# Fitting a nanobody to a barstar family protein

Our target is a barstar family protein from Pseudomonadota: MEELIKALYYLLWFPGYFGFNWDALYDCLRDLSWIPCQKIVLVHESLPRLPIDDLQVYLEILRDSVLDWVDDDRHEIEVVFRTIDRSVVESLLKN

Our starting binder is a nanobody, numbered sequentially along its chain: EVQLVESGGGVVQPGGSLRLSCVASRILDDDTLMAWYRQTPGNQRDWLATILNESYIQYADSVKGRFTVSRDNAKNTVYLQMNSLRPEDTALYYCRDFKGNYWGQGTLVTVSS

Here is the predicted structure of the unmutated complex.
Amino acid sequence: MEELIKALYYLLWFPGYFGFNWDALYDCLRDLSWIPCQKIVLVHESLPRLPIDDLQVYLEILRDSVLDWVDDDRHEIEVVFRTIDRSVVESLLKN
Amino acid sequence: EVQLVESGGGVVQPGGSLRLSCVASRILDDDTLMAWYRQTPGNQRDWLATILNESYIQYADSVKGRFTVSRDNAKNTVYLQMNSLRPEDTALYYCRDFKGNYWGQGTLVTVSS
């Protein structure tokens, strides 16, 4: 968890008040006011090495963030995984 | 509705081995993510292992090297091979089907001298 959140913190220039937890990540991916680019693409060369329940939370945050920007022209988030990771991602996001 | 039935629990001495089985009432395929958890009284369920197929298997650090998860789709069964058992492995063991978020009733493992 910490390594993943720290990587996103640096890659996306999260503000100094960032709390390094899931709730903080959720809030930052819905704000993005400090990002000059309209489109952000998050490319995952492999699934994060997390306990399965934490991986599920991360994927849900990403899905919700992508959906929340759909009708807002200020930004767009695209999330990419390898084809071999499709079944795991779909299993964790399906209810 | 999916039913999961765990079996293979019992009483074993420290250092011993057990193999748990989880039989599903539906057909399991390589797109079905399955996991093992365990629970002691008064605590939350602890994740132990996850399996999709031979290319996606993960273990919790506490059991890595001692436990092995596997599956036999022809038998609709997921297994947990537990070796080098310790008293702290005493718990109720559950399997989980992520397709629909189903759980079994659990099988009890007791490790005592």
């Amino acid at each position: 968890m910490e390594e993943l959140i720290k990587a996103l913190y640096y890659l996306l220039w999260f503000p100094g008040y960032f709390g390094f937890n899931w709730d903080a990540l959720y809030d930052c991916l819905r704000d993005l006011s400090w990002i000059p680019c309209q489109k952000i693409v998050l490319v995952h060369e492999s699934l994060p090495r997390l306990p399965i329940d934490d991986l599920q939370v991360y994927l849900e945050i990403l899905r919700d963030s992508v959906l929340d920007w759909v009708d807002d022209d200020r930004h767009e988030i695209e999330v990419v995984f390898r084809t071999i990771d499709r079944s795991v991602v779909e299993s964790l996001l399906k209810n | 509705e999916v039913q999961l039935v765990e079996s293979g629990g019992g009483v074993v001495q420290p250092g011993g081995s057990l193999r748990l089985s989880c039989v599903a009432s539906r057909i399991l395929d390589d797109d079905t993510l399955m996991a093992w958890y365990r629970q002691t009284p008064g605590n939350q369920r602890d994740w132990l292992a996850t399996i999709l197929n031979e290319s996606y298997i993960q273990y919790a650090d506490s059991v890595k090297g001692r436990f092995t998860v596997s599956r036999d789709n022809a038998k609709n069964t997921v297994y947990l091979q537990m070796n080098s058992l310790r008293p702290e492995d005493t718990a109720l063991y559950y399997c989980r089907d992520f397709k629909g978020n189903y759980w079994g009733q659990g099988t009890l493992v007791t490790v005592s001298s």

The site is largely helical. On one side are target I52, D53, L55 and Q56, with R49, L50 and P51 in the loop just before them. On the other are D85, S87, V88, S91 and L92, followed by K94. Every structure and outcome here is computed, and none has been tested at the bench.

Each mutant is made from the best design so far, which we call the reference, and is compared with it.

## 1. T50W/Y59D

If T50W/Y59D is introduced into the binder, binding is predicted to stay about the same. In CDR2, T50 rests against target I52, and the larger tryptophan reaches V88 as well. Position 59 has no lasting contact as either residue. Nearby, binder Y56 gains a hydrogen bond to target D85. The extra contacts bring no clear advantage, so we keep the starting design.

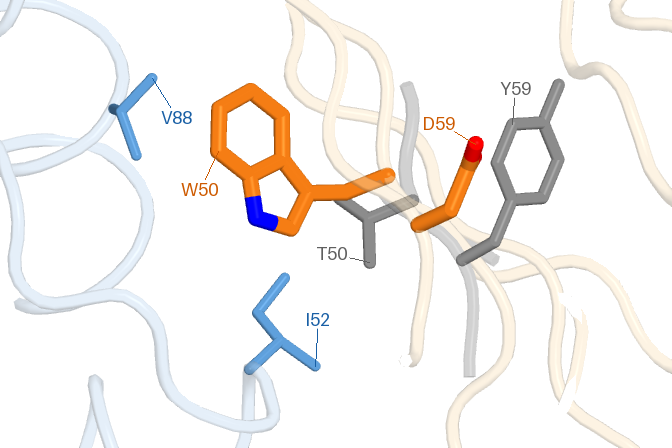
T50W/Y59D beside target I52 and V88, with old side chains in gray, new ones in orange and target residues in blue. These views use one predicted model apiece and draw its polar contacts as dashes; the text follows the consensus of the predictions, so the two can differ.

## 2. L52F/F98W

The predicted verdict on L52F/F98W is reduced binding. In the reference, L52 of CDR2 lies against target S87, while F98 of CDR3 covers the hydrophobic I52 and L92. With both enlarged, the binder has no reliable placement. Crowding is possible, but we cannot pin it on either mutation.

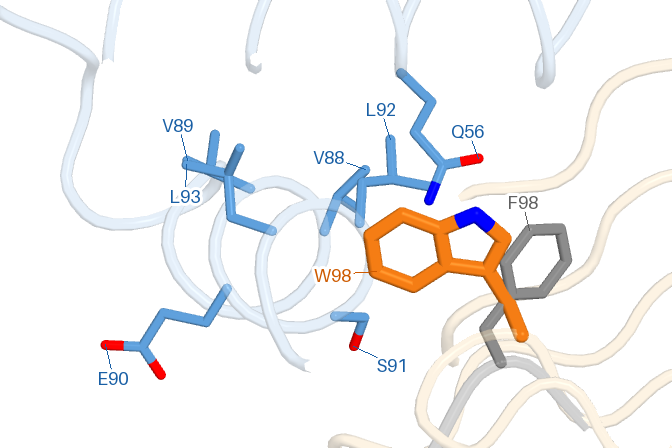
F98W, laid onto the reference pose, near target Q56, V88, S91 and L92.

## 3. Y56P

After Y56P, the binder is predicted to bind far more loosely. This CDR2 tyrosine leans on target V88, and the mutant finds no convincing pose. Proline removes the aromatic ring and restricts the backbone, so the loop may lose both its contact and its shape.

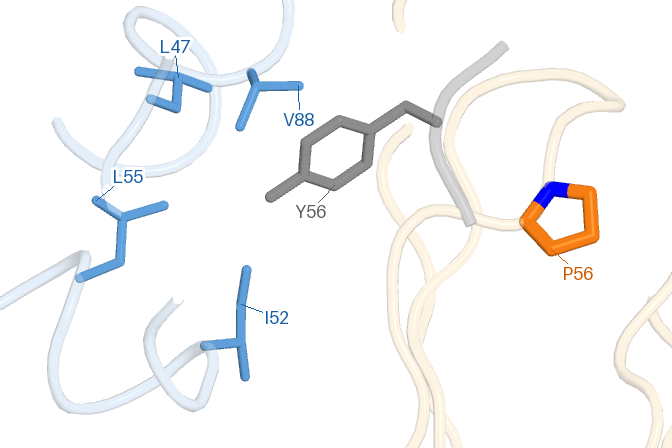
Y56P, laid onto the reference pose, near target L47, I52, L55 and V88.

## 4. L33P

With L33P, binding is expected to weaken sharply. L33 in CDR1 sits against target S91 and L92, and without it the binder's position becomes uncertain. Proline has less reach than leucine and no backbone NH, and either difference could matter here.

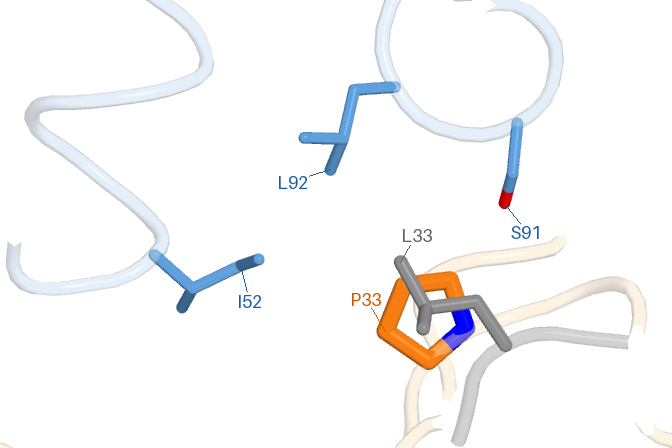
L33P with target I52, S91 and L92.

## 5. T50R

For T50R, the prediction is greatly reduced binding. The threonine touches target I52, and the arginine mutant has no dependable pose. Size alone is an unlikely cause, since tryptophan was tolerated in mutant 1. More plausibly, a charge is hard to bury against this hydrophobic patch.

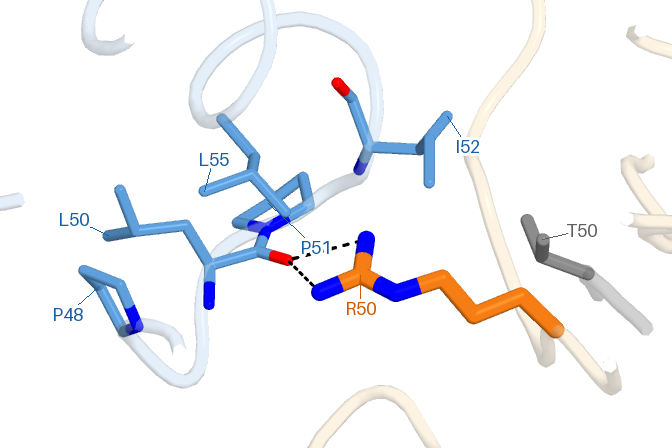
T50R with target L50, P51, I52 and L55.

## 6. Q58L

After Q58L, the binder is expected to bind more loosely. Q58 in CDR2 only grazes target L50, and the leucine mutant cannot be placed with confidence. A polar side chain may suit this edge of the interface, though so faint a contact does not really explain the loss.

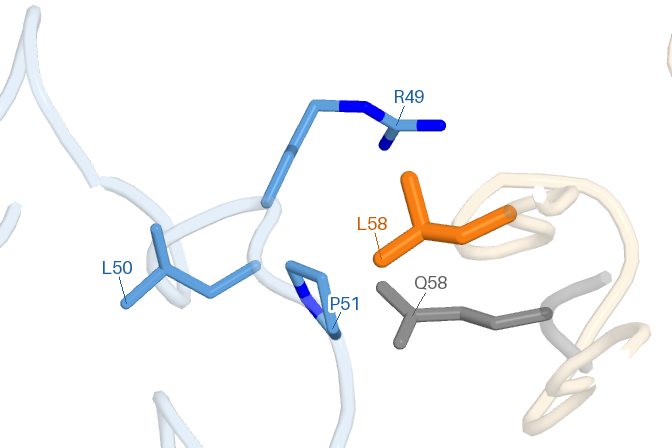
Q58L beside target R49, L50 and P51.

## 7. L52W

If we introduce L52W, predicted binding weakens greatly. The leucine lies against target S87, and with tryptophan no clear binding mode emerges. The double ring may be too bulky for the space along this helix.

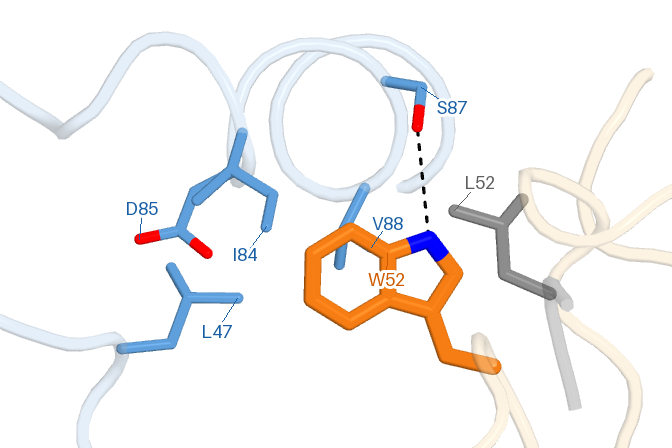
L52W near target I84, D85, S87 and V88.

## 8. T50I

The computed verdict on T50I is much weaker binding. Isoleucine looks like a natural partner for target I52, which the threonine touches, yet the mutant has no trustworthy pose. The contacts do not tell us why. Hydrophobicity alone seems not to be enough at binder position 50.

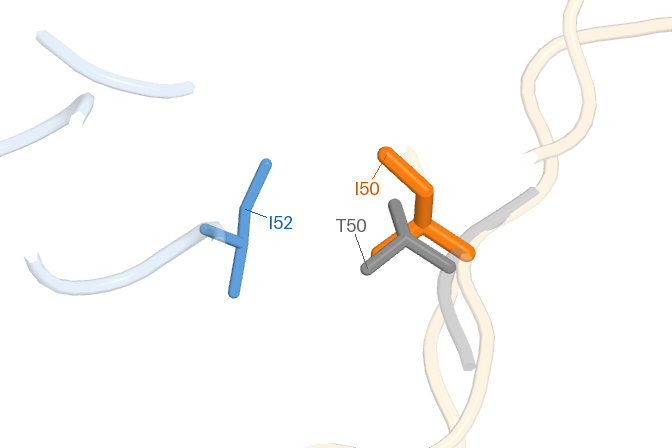
T50I next to target I52.

## 9. T50W/L52F/K99R

After T50W/L52F/K99R, the binder is predicted to bind tighter, and this mutant becomes the reference. Where threonine met only target I52, W50 now contacts I52, L55 and V88 and hydrogen-bonds to the backbone of target L50. Tryptophan offers both a broad nonpolar face and an NH donor, which probably suits this spot. Binder F52 extends the old contact with target S87 to V88 and S91. Position 99 in CDR3 has no steady partner before or after.

The pose also moves. Binder L33 leaves target S91 and L92 for I52, binder D31 loses its hydrogen bond to S87, and binder Y56 gains one to D85. The two rings may work together, but the credit belongs to the whole set.

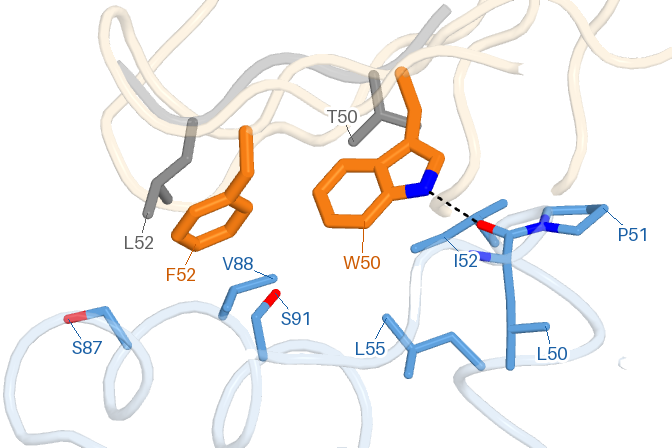
T50W and L52F with target L50, I52, L55, S87, V88 and S91.

## 10. Y59F/R96I/F98D

If Y59F/R96I/F98D is introduced, binding is expected to fall steeply. Binder Y59 only brushes target R49, but R96 in CDR3 forms a salt bridge with D53, and F98 now lies against I52, D53, Q56 and L92. The mutant has no credible pose. It gives up the salt bridge and puts an acid where a ring sat beside the acidic D53. Both are plausible causes, and we cannot separate them.

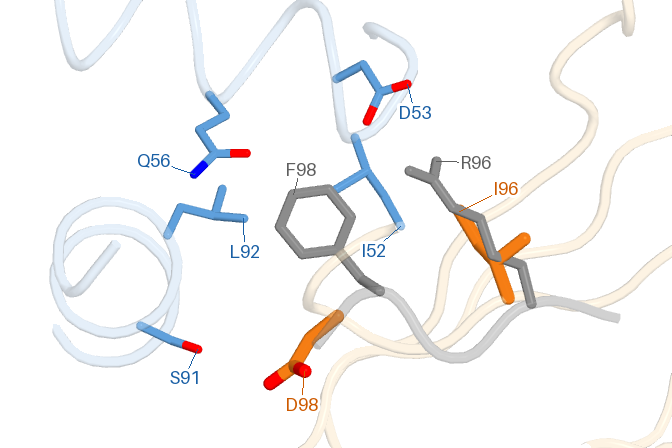
F98D and R96I with target I52, D53, Q56 and L92.

## 11. F52H

The predicted verdict on F52H is sharply reduced binding. Binder F52 spans target S87, V88 and S91, whereas the histidine mutant fails to settle. Histidine is smaller and more polar, so it probably covers V88 poorly. Taken with L52W, this suggests that size and polarity both matter here, and that having a ring is not sufficient.

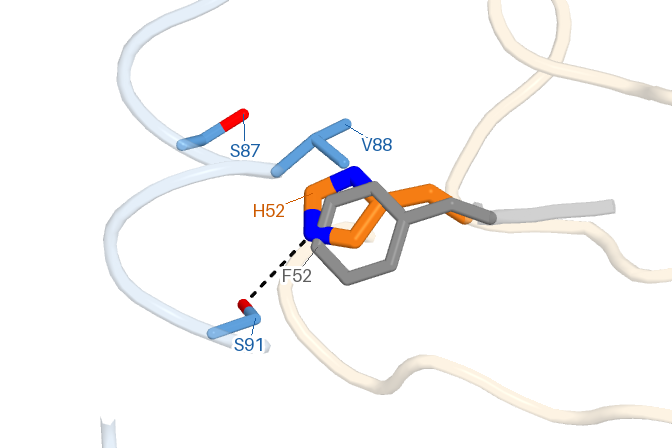
F52H against target S87, V88 and S91.

## 12. L33F

After L33F, the binder is expected to bind far tighter, and we have a new reference. The leucine touched only target I52, while phenylalanine reaches I52, V88 and L92. Binder W50 meanwhile trades its contact with V88 for one with P51. Because this is a single mutation, we can credit it directly. The ring appears to fill the hydrophobic space between the two sides of the site.

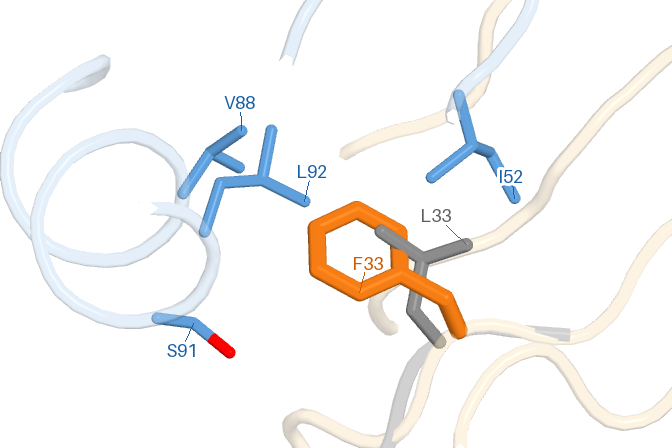
L33F among target I52, V88, S91 and L92.

## 13. W50T/F52L/F98N

With W50T/F52L/F98N, modelled binding weakens greatly. The first two mutations restore the starting residues, removing the W50 hydrogen bond to the target backbone and the broad F52 contact along S87, V88 and S91. The third puts a small polar amide where a ring covered target I52 and L92. No reliable pose remains. Binder F33 apparently cannot make up for losing these aromatic neighbours together.

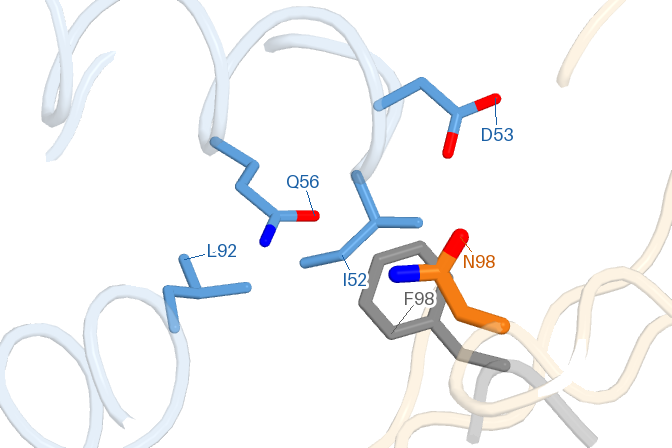
F98N with target I52, D53, Q56 and L92.

## 14. Y56R

For Y56R, the computed verdict is greatly reduced binding. The tyrosine lies against target L47, D85 and V88 and hydrogen-bonds to D85. Arginine keeps V88 and forms a salt bridge with D85, but it loses L47, and binder W50 loses target L55. Notice that a new salt bridge need not help. It probably repays less than the ring's hydrophobic packing provided.

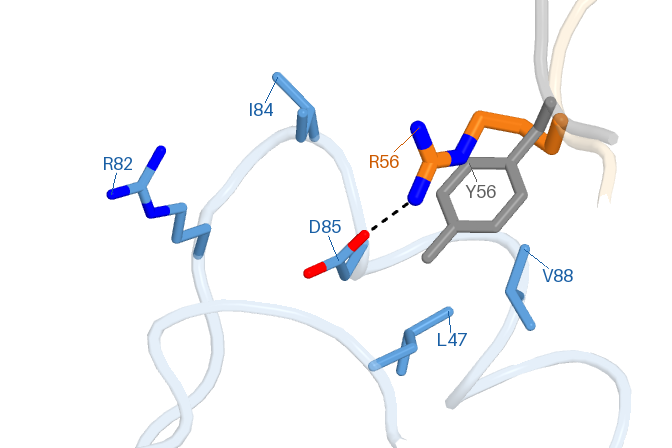
Y56R near target L47, D85 and V88.

## 15. Q58S/F98W

After Q58S/F98W, the binder is predicted to bind tighter, so this becomes the reference. Binder Q58 rested on target R49, and the small, still polar serine only skims R49 and L50. W98 keeps the phenylalanine's contacts with target I52, Q56 and L92, and its ring NH allows a hydrogen bond to D53. Elsewhere, binder D31 gains a hydrogen bond to target S91 and a salt bridge with K94, and binder R99 bonds to the S91 backbone.

Neither mutation is tested alone. Recall, though, that L52F and F98W fared worse as a pair in mutant 2, so their value seems to depend on the residues around them.

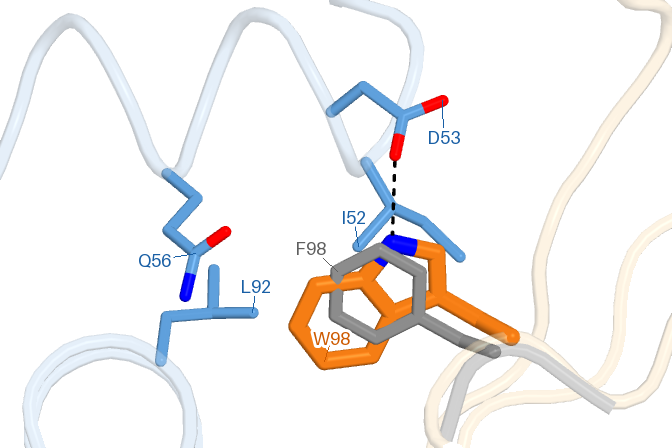
F98W with target I52, D53, Q56 and L92.

## 16. D31Y/Y59N/R99G

If D31Y/Y59N/R99G is introduced, binding is predicted to weaken. Tyrosine at 31 in CDR1 gives up the bonds to target S91 and K94 and hardly reaches S91. Position 59 loses a backbone hydrogen bond with target R49. Glycine at 99 drops the hydrogen bonds to S91, although it also removes a positive charge close to K94. These polar contacts at the rim seem useful collectively.

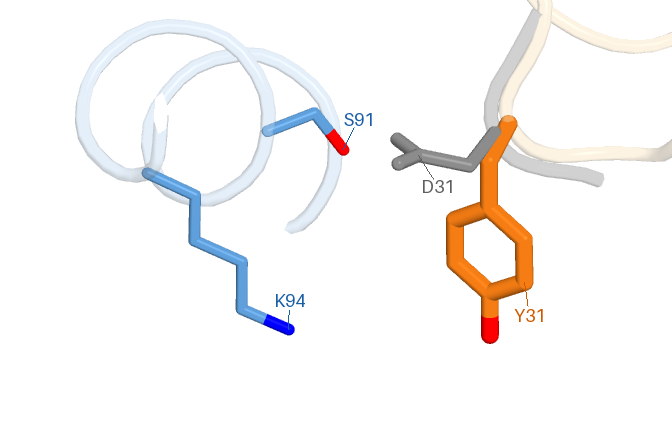
D31Y near target S91 and K94.

## 17. Y56V/Y59E/W98R

The predicted verdict on Y56V/Y59E/W98R is much weaker binding. Binder V56 touches target I84 and V88 but loses L47 and D85, while E59 keeps the backbone hydrogen bond with R49. Binder R98 retains target I52, makes a salt bridge with D53 and hydrogen-bonds to Q56, but leaves L92. Binder D31 also loses its bonds to S91 and K94. As in mutant 14, a new charge pair does not appear to offset lost aromatic packing, though here we cannot divide the blame.

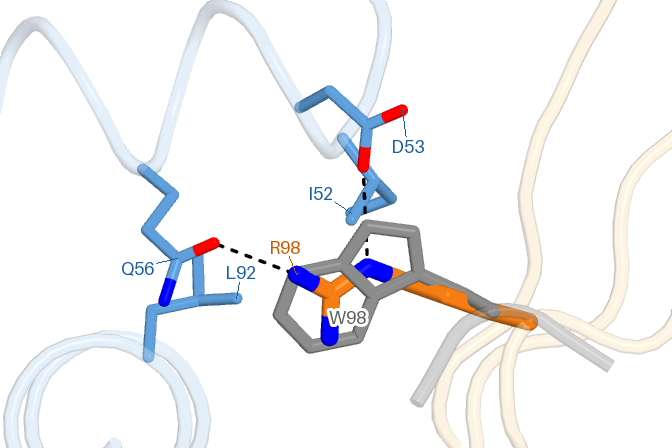
W98R with target I52, D53, Q56 and L92.

## 18. D31A/W98M

After D31A/W98M, the binder is expected to bind far more loosely, and its pose is no longer well defined. Alanine cannot make the aspartate's bonds to target S91 and K94. Methionine is hydrophobic, but it lacks the flat face that W98 lays against target I52 and L92, and the NH that bonds to D53. Either loss could contribute.

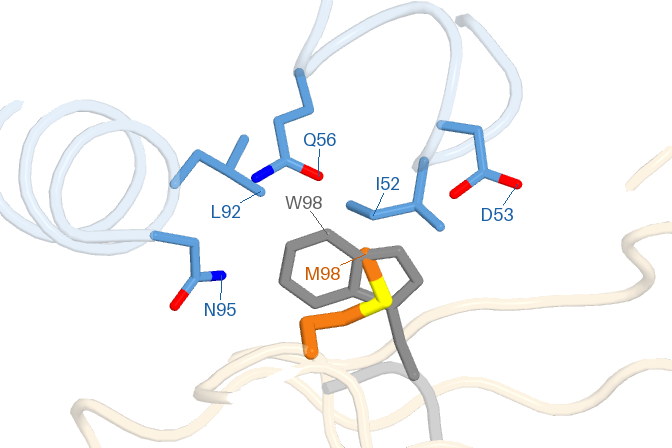
W98M near target I52, D53, Q56 and L92.

## What this target wants

The best design overall is mutant 15, which carries L33F/T50W/L52F/Q58S/F98W/K99R. It has a confidently modelled interface and is predicted to bind far better than the start.

Here is its sequence: EVQLVESGGGVVQPGGSLRLSCVASRILDDDTFMAWYRQTPGNQRDWLAWIFNESYISYADSVKGRFTVSRDNAKNTVYLQMNSLRPEDTALYYCRDWRGNYWGQGTLVTVSS

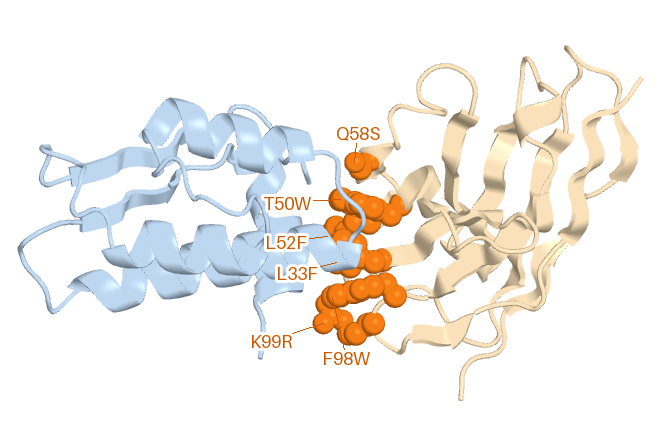
The final complex, with the target in pale blue, the binder in pale orange and side chains that differ from the start as orange spheres.

The predictions favor an aromatic cover over the hydrophobic patch formed by target I52, L55, V88 and L92. The clearest single gain is phenylalanine at binder position 33, bridging I52, V88 and L92. Position 52 does best with phenylalanine against target V88 and the serines near it. At 50, 56 and 98, the favored rings also carry a hydrogen-bond donor: binder W50 for the backbone of target L50, Y56 for target D85, and W98 for target D53.

Around that core, the favored design keeps framework W47 against target R49, L50 and P51, and pairs opposite charges: binder R96 with target D53, D31 with K94, and D61 with R49. Binder R99 adds hydrogen bonds to target S91, and position 58 stays polar. None of these roles is established separately, apart from the cost of leucine at 58.

The predictions disfavor proline at binder positions 33 and 56, arginine or isoleucine at 50, and tryptophan or histidine at 52. Every mutant without an aromatic residue at 56 or at 98 fares far worse, even when it gains a salt bridge. Above all, the predictions favor keeping well-fitted rings on the hydrophobic patch and placing charged partners around them.